Designing a minibinder against a predicted transcriptional regulator

A lysine stands out from one helix of the target, a predicted transcriptional regulator from Pseudomonadota, offering a binder both its backbone and its long side chain. The same site takes in a neighbouring helix and an exposed, largely hydrophobic strand. Every effect on binding described here, like every structure, is computed rather than measured.

Target sequence: MKNAEQSRCVIGIKGQTPDPDYPVDIWFDSLKSVTNVLSKENQQRLKVIAEQQPQSVTELAALTGRAVSNVSRTLKTLGKYNLVEMLSTKTMLSPKVIHQEFLVAVNNDK

Starting minibinder, 91 residues: MSLDEEELEELKEALEEDDIGSILYNVFYKDEEEIDKAFKYINEIVDKYDVKIKLNPTPDSVELKVYKDNGKEVARVKYDYETDEVEFEKF

Co-folded model of the target and the binder:
């Protein structure tokens, strides 16, 4: 029982009734928090990480044209939500994408 | 209260006639004021028509799918960031 929608990371909003057809993988406090974390820019960063596999935060910053401090802050936020993890190498800490495809469920409150 | 045929057609027409492209553009764009407007629109649709919405953000596009409470998809809208075009489907 697999389909494209079931293989995506399902994001739910706390306080809303879950859709039993789409079990939630990650809960967010609000749609606003989802859209801030999964912004277009952060989606592009996830794609860069998955495709180019940077070996350090510095390398990711170079690949995206952003300051290291900006990238580091973004990675901490994405890590808080289990979207990336940081793997230790012999000399550096490198990001790895946990989820790249998302389905954000917006249901009514009950 | 379940969505009836007349309300379903009203919903589909609203999605087609509203500036849905601007809404989808702004849902995942990092501007707090425009995000709040898009957020309000989405919540109003969910509340008014008692539907479920699934958003599929990607680096290139945002897709919105609308489902009845029984799980049947009734509409989908896709906004493409590169072309600035909206693709709308009704079911």
């Amino acid at each position: 029982m697999k389909n494209a929608e079931q293989s995506r990371c399902v994001i739910g909003i706390k306080g809303q009734t879950p859709d039993p057809d789409y079990p939630v993988d990650i809960w967010f406090d609000s749609l606003k928090s989802v859209t801030n974390v999964l912004s277009k820019e952060n989606q592009q960063r996830l794609k860069v990480i998955a495709e180019q596999q940077p070996q350090s935060v510095t390398e990711l910053a170079a690949l995206t044209g952003r300051a290291v401090s900006n990238v580091s802050r973004t990675l901490k936020t994405l890590g808080k939500y289990n979207l990336v993890e940081m793997l230790s190498t012999k000399t550096m800490l490198s990001p790895k994408v946990i989820h790249q495809e998302f389905l954000v469920a917006v249901n009514n409150d009950k | 209260m379940s969505l009836d045929e007349e309300e379903l057609e009203e919903l589909k027409e609203a999605l087609e006639e509203d500036d849905i492209g601007s809404i989808l553009y702004n849902v995942f764009y990092k501007d707090e004021e425009e995000i709040d407007k898009a957020f309000k629109y989405i919540n109003e649709i969910v509340d008014k028509y008692d539907v479920k919405i699934k958003l599929n953000p990607t680096p290139d596009s945002v897709e919105l799918k609308v489902y009845k409470d029984n799980g049947k998809e009734v509409a989908r809208v896709k906004y493409d960031y590169e072309t600035d075009e909206v693709e709308f489907e009704k079911f």

That lysine is Lys40, and the binder meets it with loop residues Phe28 and Tyr81. The binder's first strand pairs with the target strand at Val104 and Val106, while its third helix lies across target Leu31 and Lys32. Each design below is made from the running best and compared with it.

1. With F39Y and D47E, both in the third helix, computed binding goes up. Binder Phe39 rests against target Leu31; tyrosine keeps that contact, reaches Lys32 and hydrogen-bonds to Thr35. Position 47 only grazes target Asn108 with either acid. The new hydrogen bond is the likelier cause, though the swaps are not tested apart. Both are carried forward.

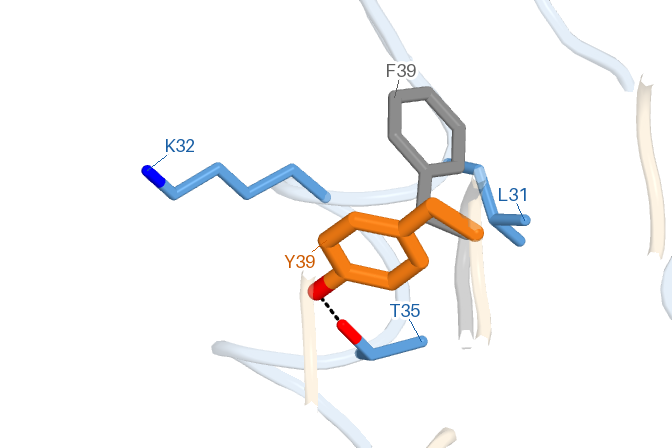
F39Y beside target Leu31, Lys32 and Thr35, with the old side chain gray, the new one orange and target residues blue. Here and below, any dashes link polar atoms that lie close in one sampled model; a bond that most other predictions lack is treated as absent in the text.

2. P57K, in the first strand, gives a far poorer predicted binder. Binder Pro57 sits against target Gln43 and Phe102, whereas the lysine design has no reliable placement on the target. A long, charged chain may fit badly where a compact ring sat.

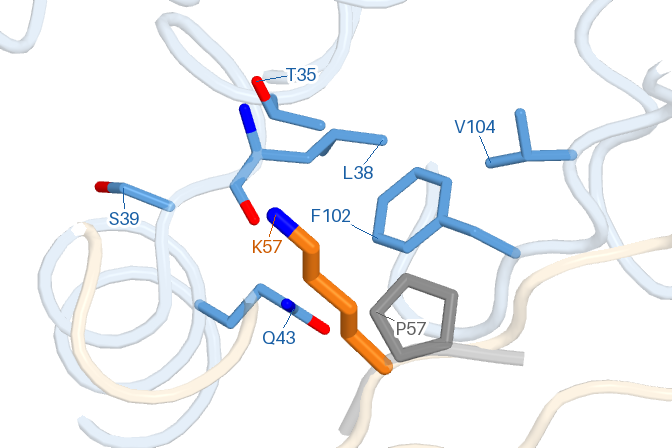
P57K overlaid on the earlier pose, near target Gln43, Phe102 and Val104.

3. K54F, on the same strand, is computed to be unfavorable. Binder Lys54 lies along target Tyr22, Leu103 and Ala105 and forms a salt bridge with Asp19. Phenylalanine preserves the packing but cannot pair with the acid, which probably explains the loss. Lysine, with its nonpolar stem and charged tip, stays.

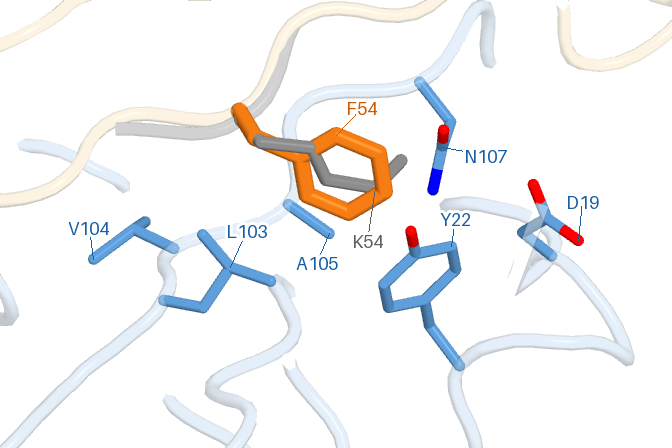
K54F among target Asp19, Tyr22, Leu103 and Ala105.

4. P57V sends computed binding sharply down. Valine, which has the backbone NH that proline lacks, hydrogen-bonds to the backbone of target Phe102, and its neighbours reach target Gln100 and Glu101. However, the proline's packing is gone, as is packing elsewhere against target Asp19, Lys32 and Asn107. Proline may hold the strand in a shape that suits the wider interface.

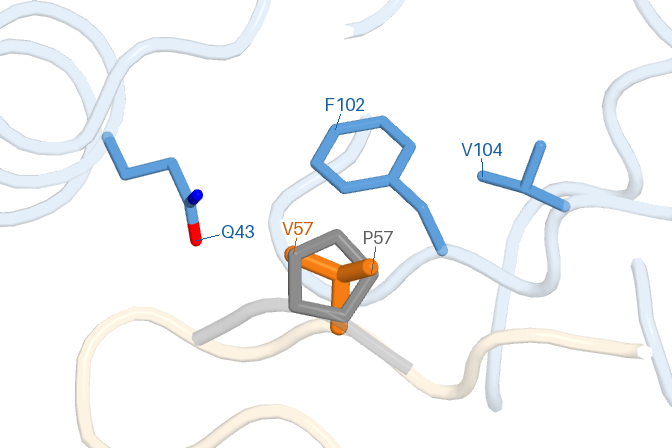
P57V beside target Gln43, Phe102 and Val104.

5. Y67F, in the second strand, leaves computed binding about the same. Either ring only brushes target Tyr22, so the hydroxyl appears to contribute little. The running best keeps Tyr67.

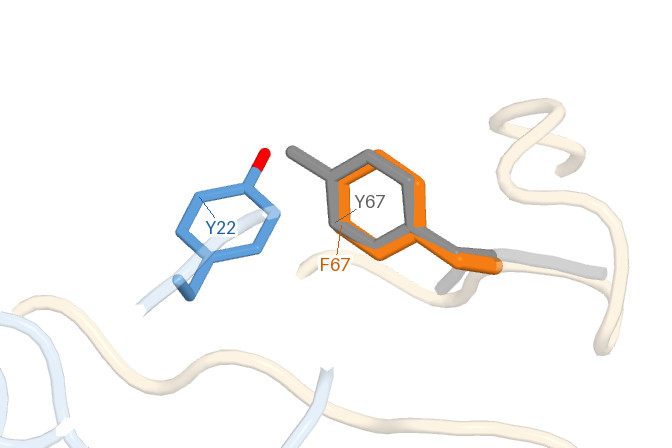
Y67F near target Tyr22.

6. N56Y in the first strand and P59A in the following loop are together computed to be neutral. Where Asn56 hardly meets the target, Tyr56 lies against target Glu5, Arg8 and Leu103 and hydrogen-bonds to Glu5. Ala59 touches target Gln43, Gln44 and Lys47, as proline does. The added contacts bring no evident gain, and neither swap is kept.

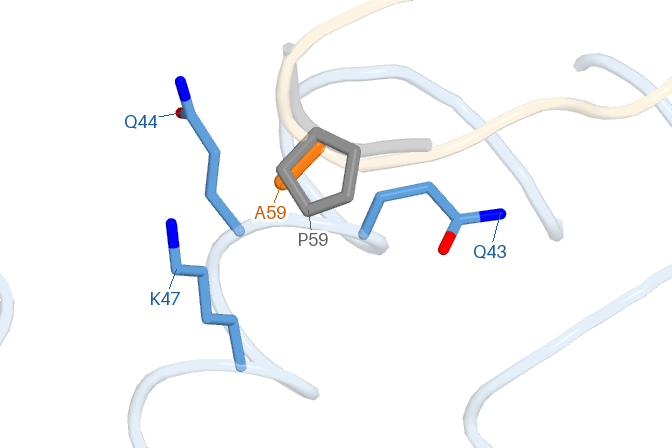
P59A beside target Gln43, Gln44 and Lys47.

7. Y39N makes a better predicted binder. The asparagine retains contact with target Leu31 and Lys32 and the hydrogen bond to Thr35, and adds a hydrogen bond to the Lys32 backbone. Elsewhere, the backbone of binder Pro59 gains a hydrogen bond to target Lys40, while binder Pro57 leaves target Phe102. Well-placed polar groups seem to matter more at position 39 than aromatic bulk. This design becomes the running best.

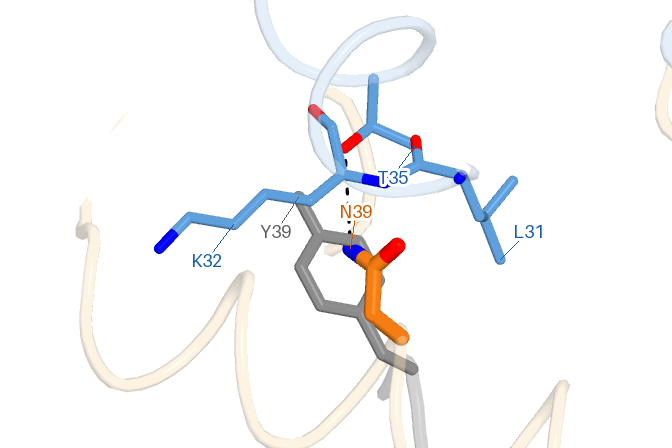
Y39N with target Leu31, Lys32 and Thr35.

8. L55W, in the first strand, is computed to be strongly unfavorable. Binder Leu55 both pairs with the backbone of target Val104 and packs against that residue. With tryptophan, no dependable complex is predicted; the large ring plausibly crowds the strands apart.

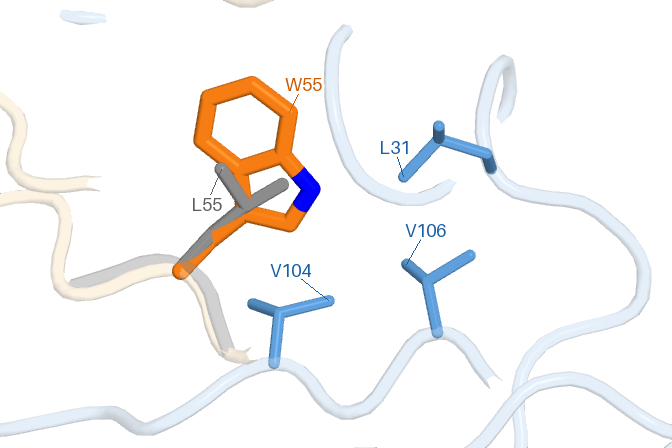
L55W near target Leu31, Val104 and Val106.

9. With F28M and E32R, computed binding goes far down. Binder Phe28 nestles against target Thr35 and Leu38 and shares a backbone hydrogen bond with Lys40, while Glu32, in the third helix, forms a salt bridge with target Lys32. The new design's position is uncertain. Losing the ring, bringing positive charges together, or both could be responsible.

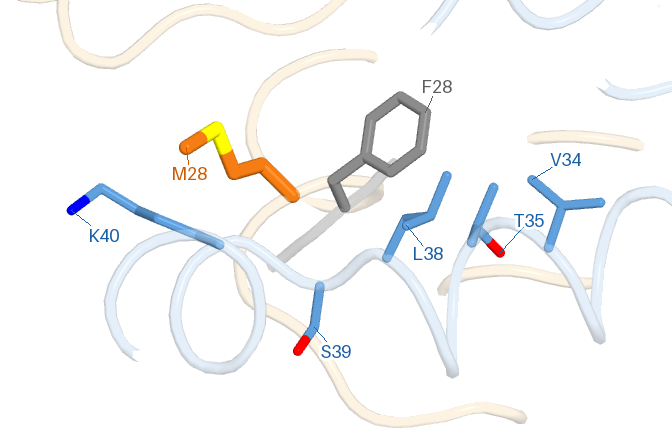
F28M overlaid on the earlier pose, near target Thr35, Leu38 and Lys40.

10. Y81F yields a much poorer predicted binder. Binder Tyr81 leans on target Lys40, but phenylalanine makes no lasting target contact, and other binder residues lose their packing against target Lys32, Gln43 and Val104. The hydroxyl may help seat this loop, although the contacts do not show how.

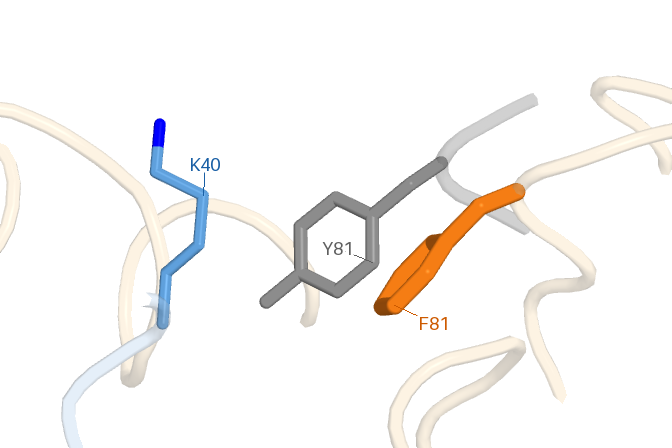
Y81F beside target Lys40.

11. The adjacent loop swaps F28E and Y29M are computed to be highly unfavorable. In the running best, Phe28 covers target Thr35 and Leu38, and Tyr29 lies against target Lys40. No convincing arrangement emerges after the swaps. Burying a charge beside target Leu38 could be costly, but its share cannot be separated from the loss of the tyrosine.

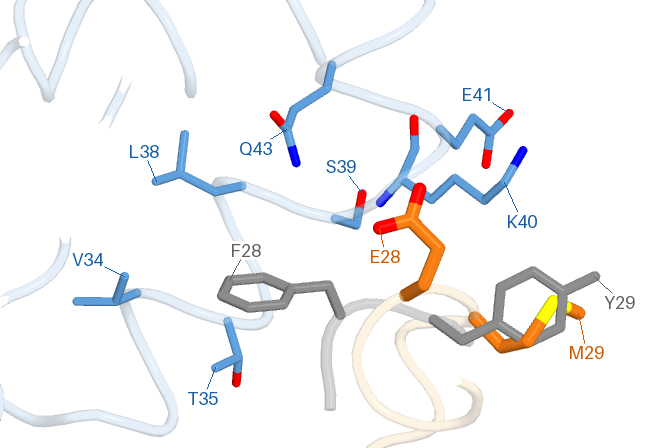
F28E and Y29M overlaid on the earlier pose, near target Thr35, Leu38 and Lys40.

12. N56Y, now alone, leaves computed binding essentially level. In the running best, Asn56 hydrogen-bonds to the backbone of target Phe102. Tyrosine trades this for packing against target Arg8 and Leu103. Binder Pro57 regains target Phe102, while some contacts with target Asp19, Lys40 and Ala105 lapse. Gains and losses seem to cancel, and Asn56 stays.

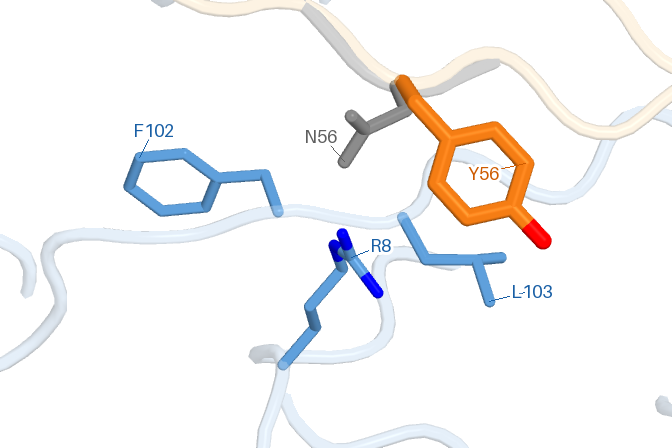
N56Y with target Arg8, Phe102 and Leu103.

13. Combining I42H with N56T drives computed binding steeply down. Binder Ile42, in the third helix, spans target Leu31 and Val106, and Asn56 bonds to the target strand; the altered binder cannot be placed with confidence. Since position 56 tolerates tyrosine, suspicion falls on the polar histidine in a hydrophobic spot, though threonine is not tested alone.

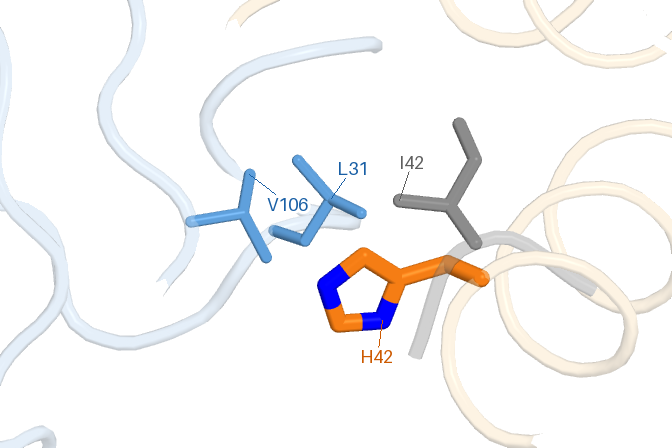
I42H overlaid on the earlier pose, near target Leu31 and Val106.

14. E32Q makes little difference to computed binding. The glutamate's salt bridge to target Lys32 gives way to glancing contact with Lys32 and Asn36, and binder Asn39 no longer packs against that lysine. The bridge appears dispensable, perhaps because binder Asp36 also pairs with it. The swap is not kept.

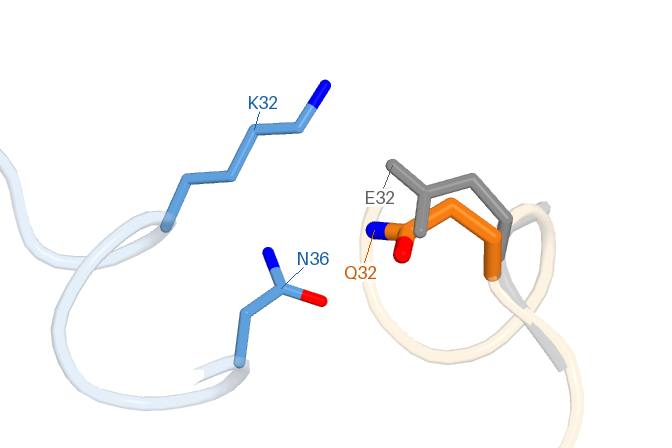
E32Q beside target Lys32 and Asn36.

15. L55V with Y81G makes a far poorer predicted binder. Val55 keeps the backbone bond to target Val104 but packs against Val106 instead, and Gly81 loses touch with target Lys40. The binder shifts: its Tyr25 now bonds to that lysine, its Phe28 leaves target Leu38 and Lys40 for Leu31, and its Asp36 loses the salt bridge. Given Y81F, removing the tyrosine might suffice, but valine may also contribute.

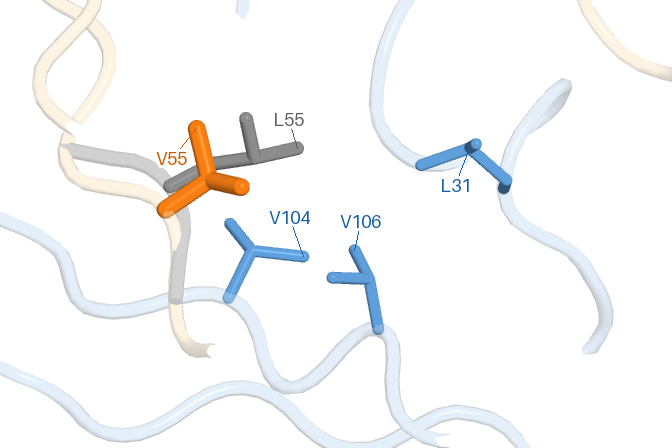
L55V with target Leu31, Val104 and Val106.

16. Y29H and Y81K together are computed to be very unfavorable. Both tyrosines touch target Lys40, and without them the model settles on no trustworthy complex. Their rings probably suit the nonpolar stem of that lysine, whereas a binder lysine could repel its tip. Neither swap can be blamed individually.

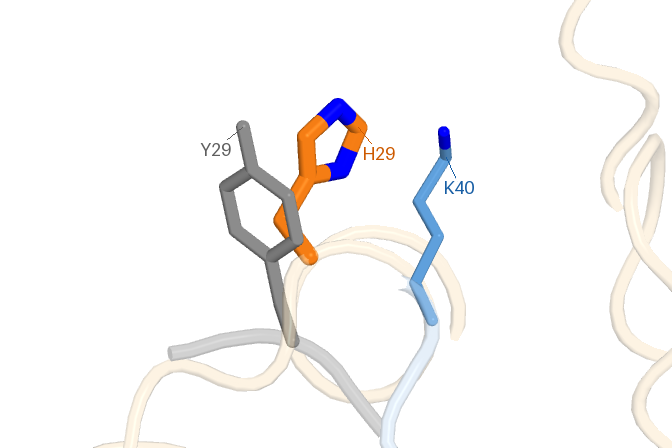
Y29H overlaid on the earlier pose, near target Lys40.

17. With F28W and L55Q, computed binding goes down a long way. Binder Phe28 fits against target Thr35 and Leu38, and binder Leu55 against target Val104, but the new contacts cannot be reliably modelled. Tryptophan may be too large for its place, or glutamine too polar for the hydrophobic strand.

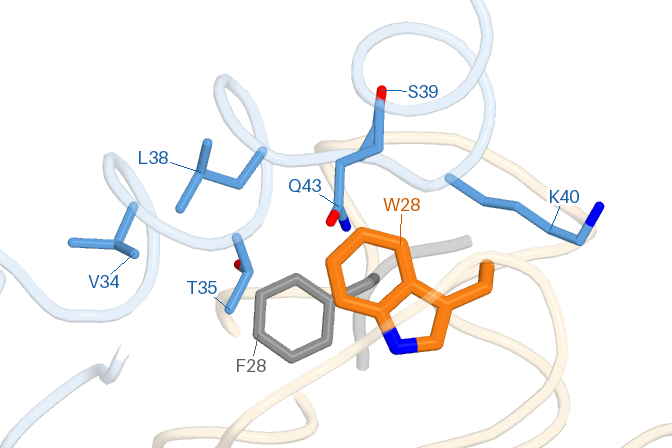
F28W overlaid on the earlier pose, near target Thr35, Leu38 and Lys40.

The best overall is design 7, a far better predicted binder than the start, with a confidently modelled interface. It carries F39N, reached by way of tyrosine, and D47E. Its Glu47 touches target Lys110, though that swap is never assessed alone.

Final sequence: MSLDEEELEELKEALEEDDIGSILYNVFYKDEEEIDKANKYINEIVEKYDVKIKLNPTPDSVELKVYKDNGKEVARVKYDYETDEVEFEKF

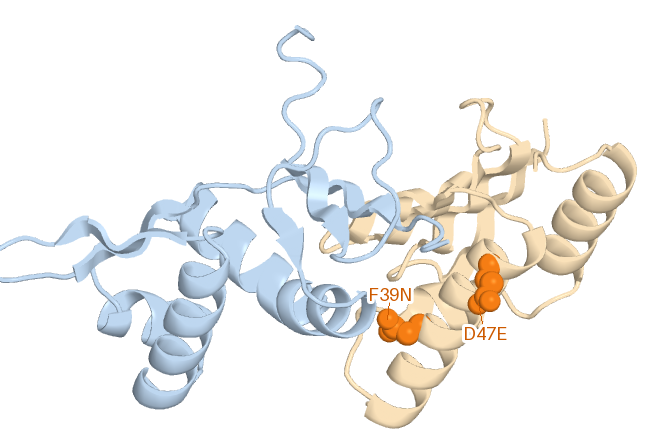
The whole final complex, with the target pale blue, the binder pale orange and the side chains changed by F39N and D47E as orange spheres.

Against this target, the predictions favor a binder that pairs with the exposed strand while holding the adjoining helices. Along the binder's strand, they favor Lys54 for its charge beside target Asp19, a medium-sized hydrophobic Leu55, and proline at 57. In the third helix, they favor nonpolar Ile42 against target Leu31 and Val106, and a hydrogen-bonding side chain at 39 facing target Thr35, with asparagine the best tried. Around target Leu38 and Lys40, they favor aromatic Phe28, Tyr29 and Tyr81, the last with its hydroxyl. The case for positions 28, 29 and 42 rests on paired swaps and is less certain.

Binder positions 32, 56, 59 and 67 each accept a swap with little predicted effect. The changes to avoid are removing the charge at 54, putting a bulky ring at 55, replacing Pro57 and disturbing the aromatic residues around target Lys40.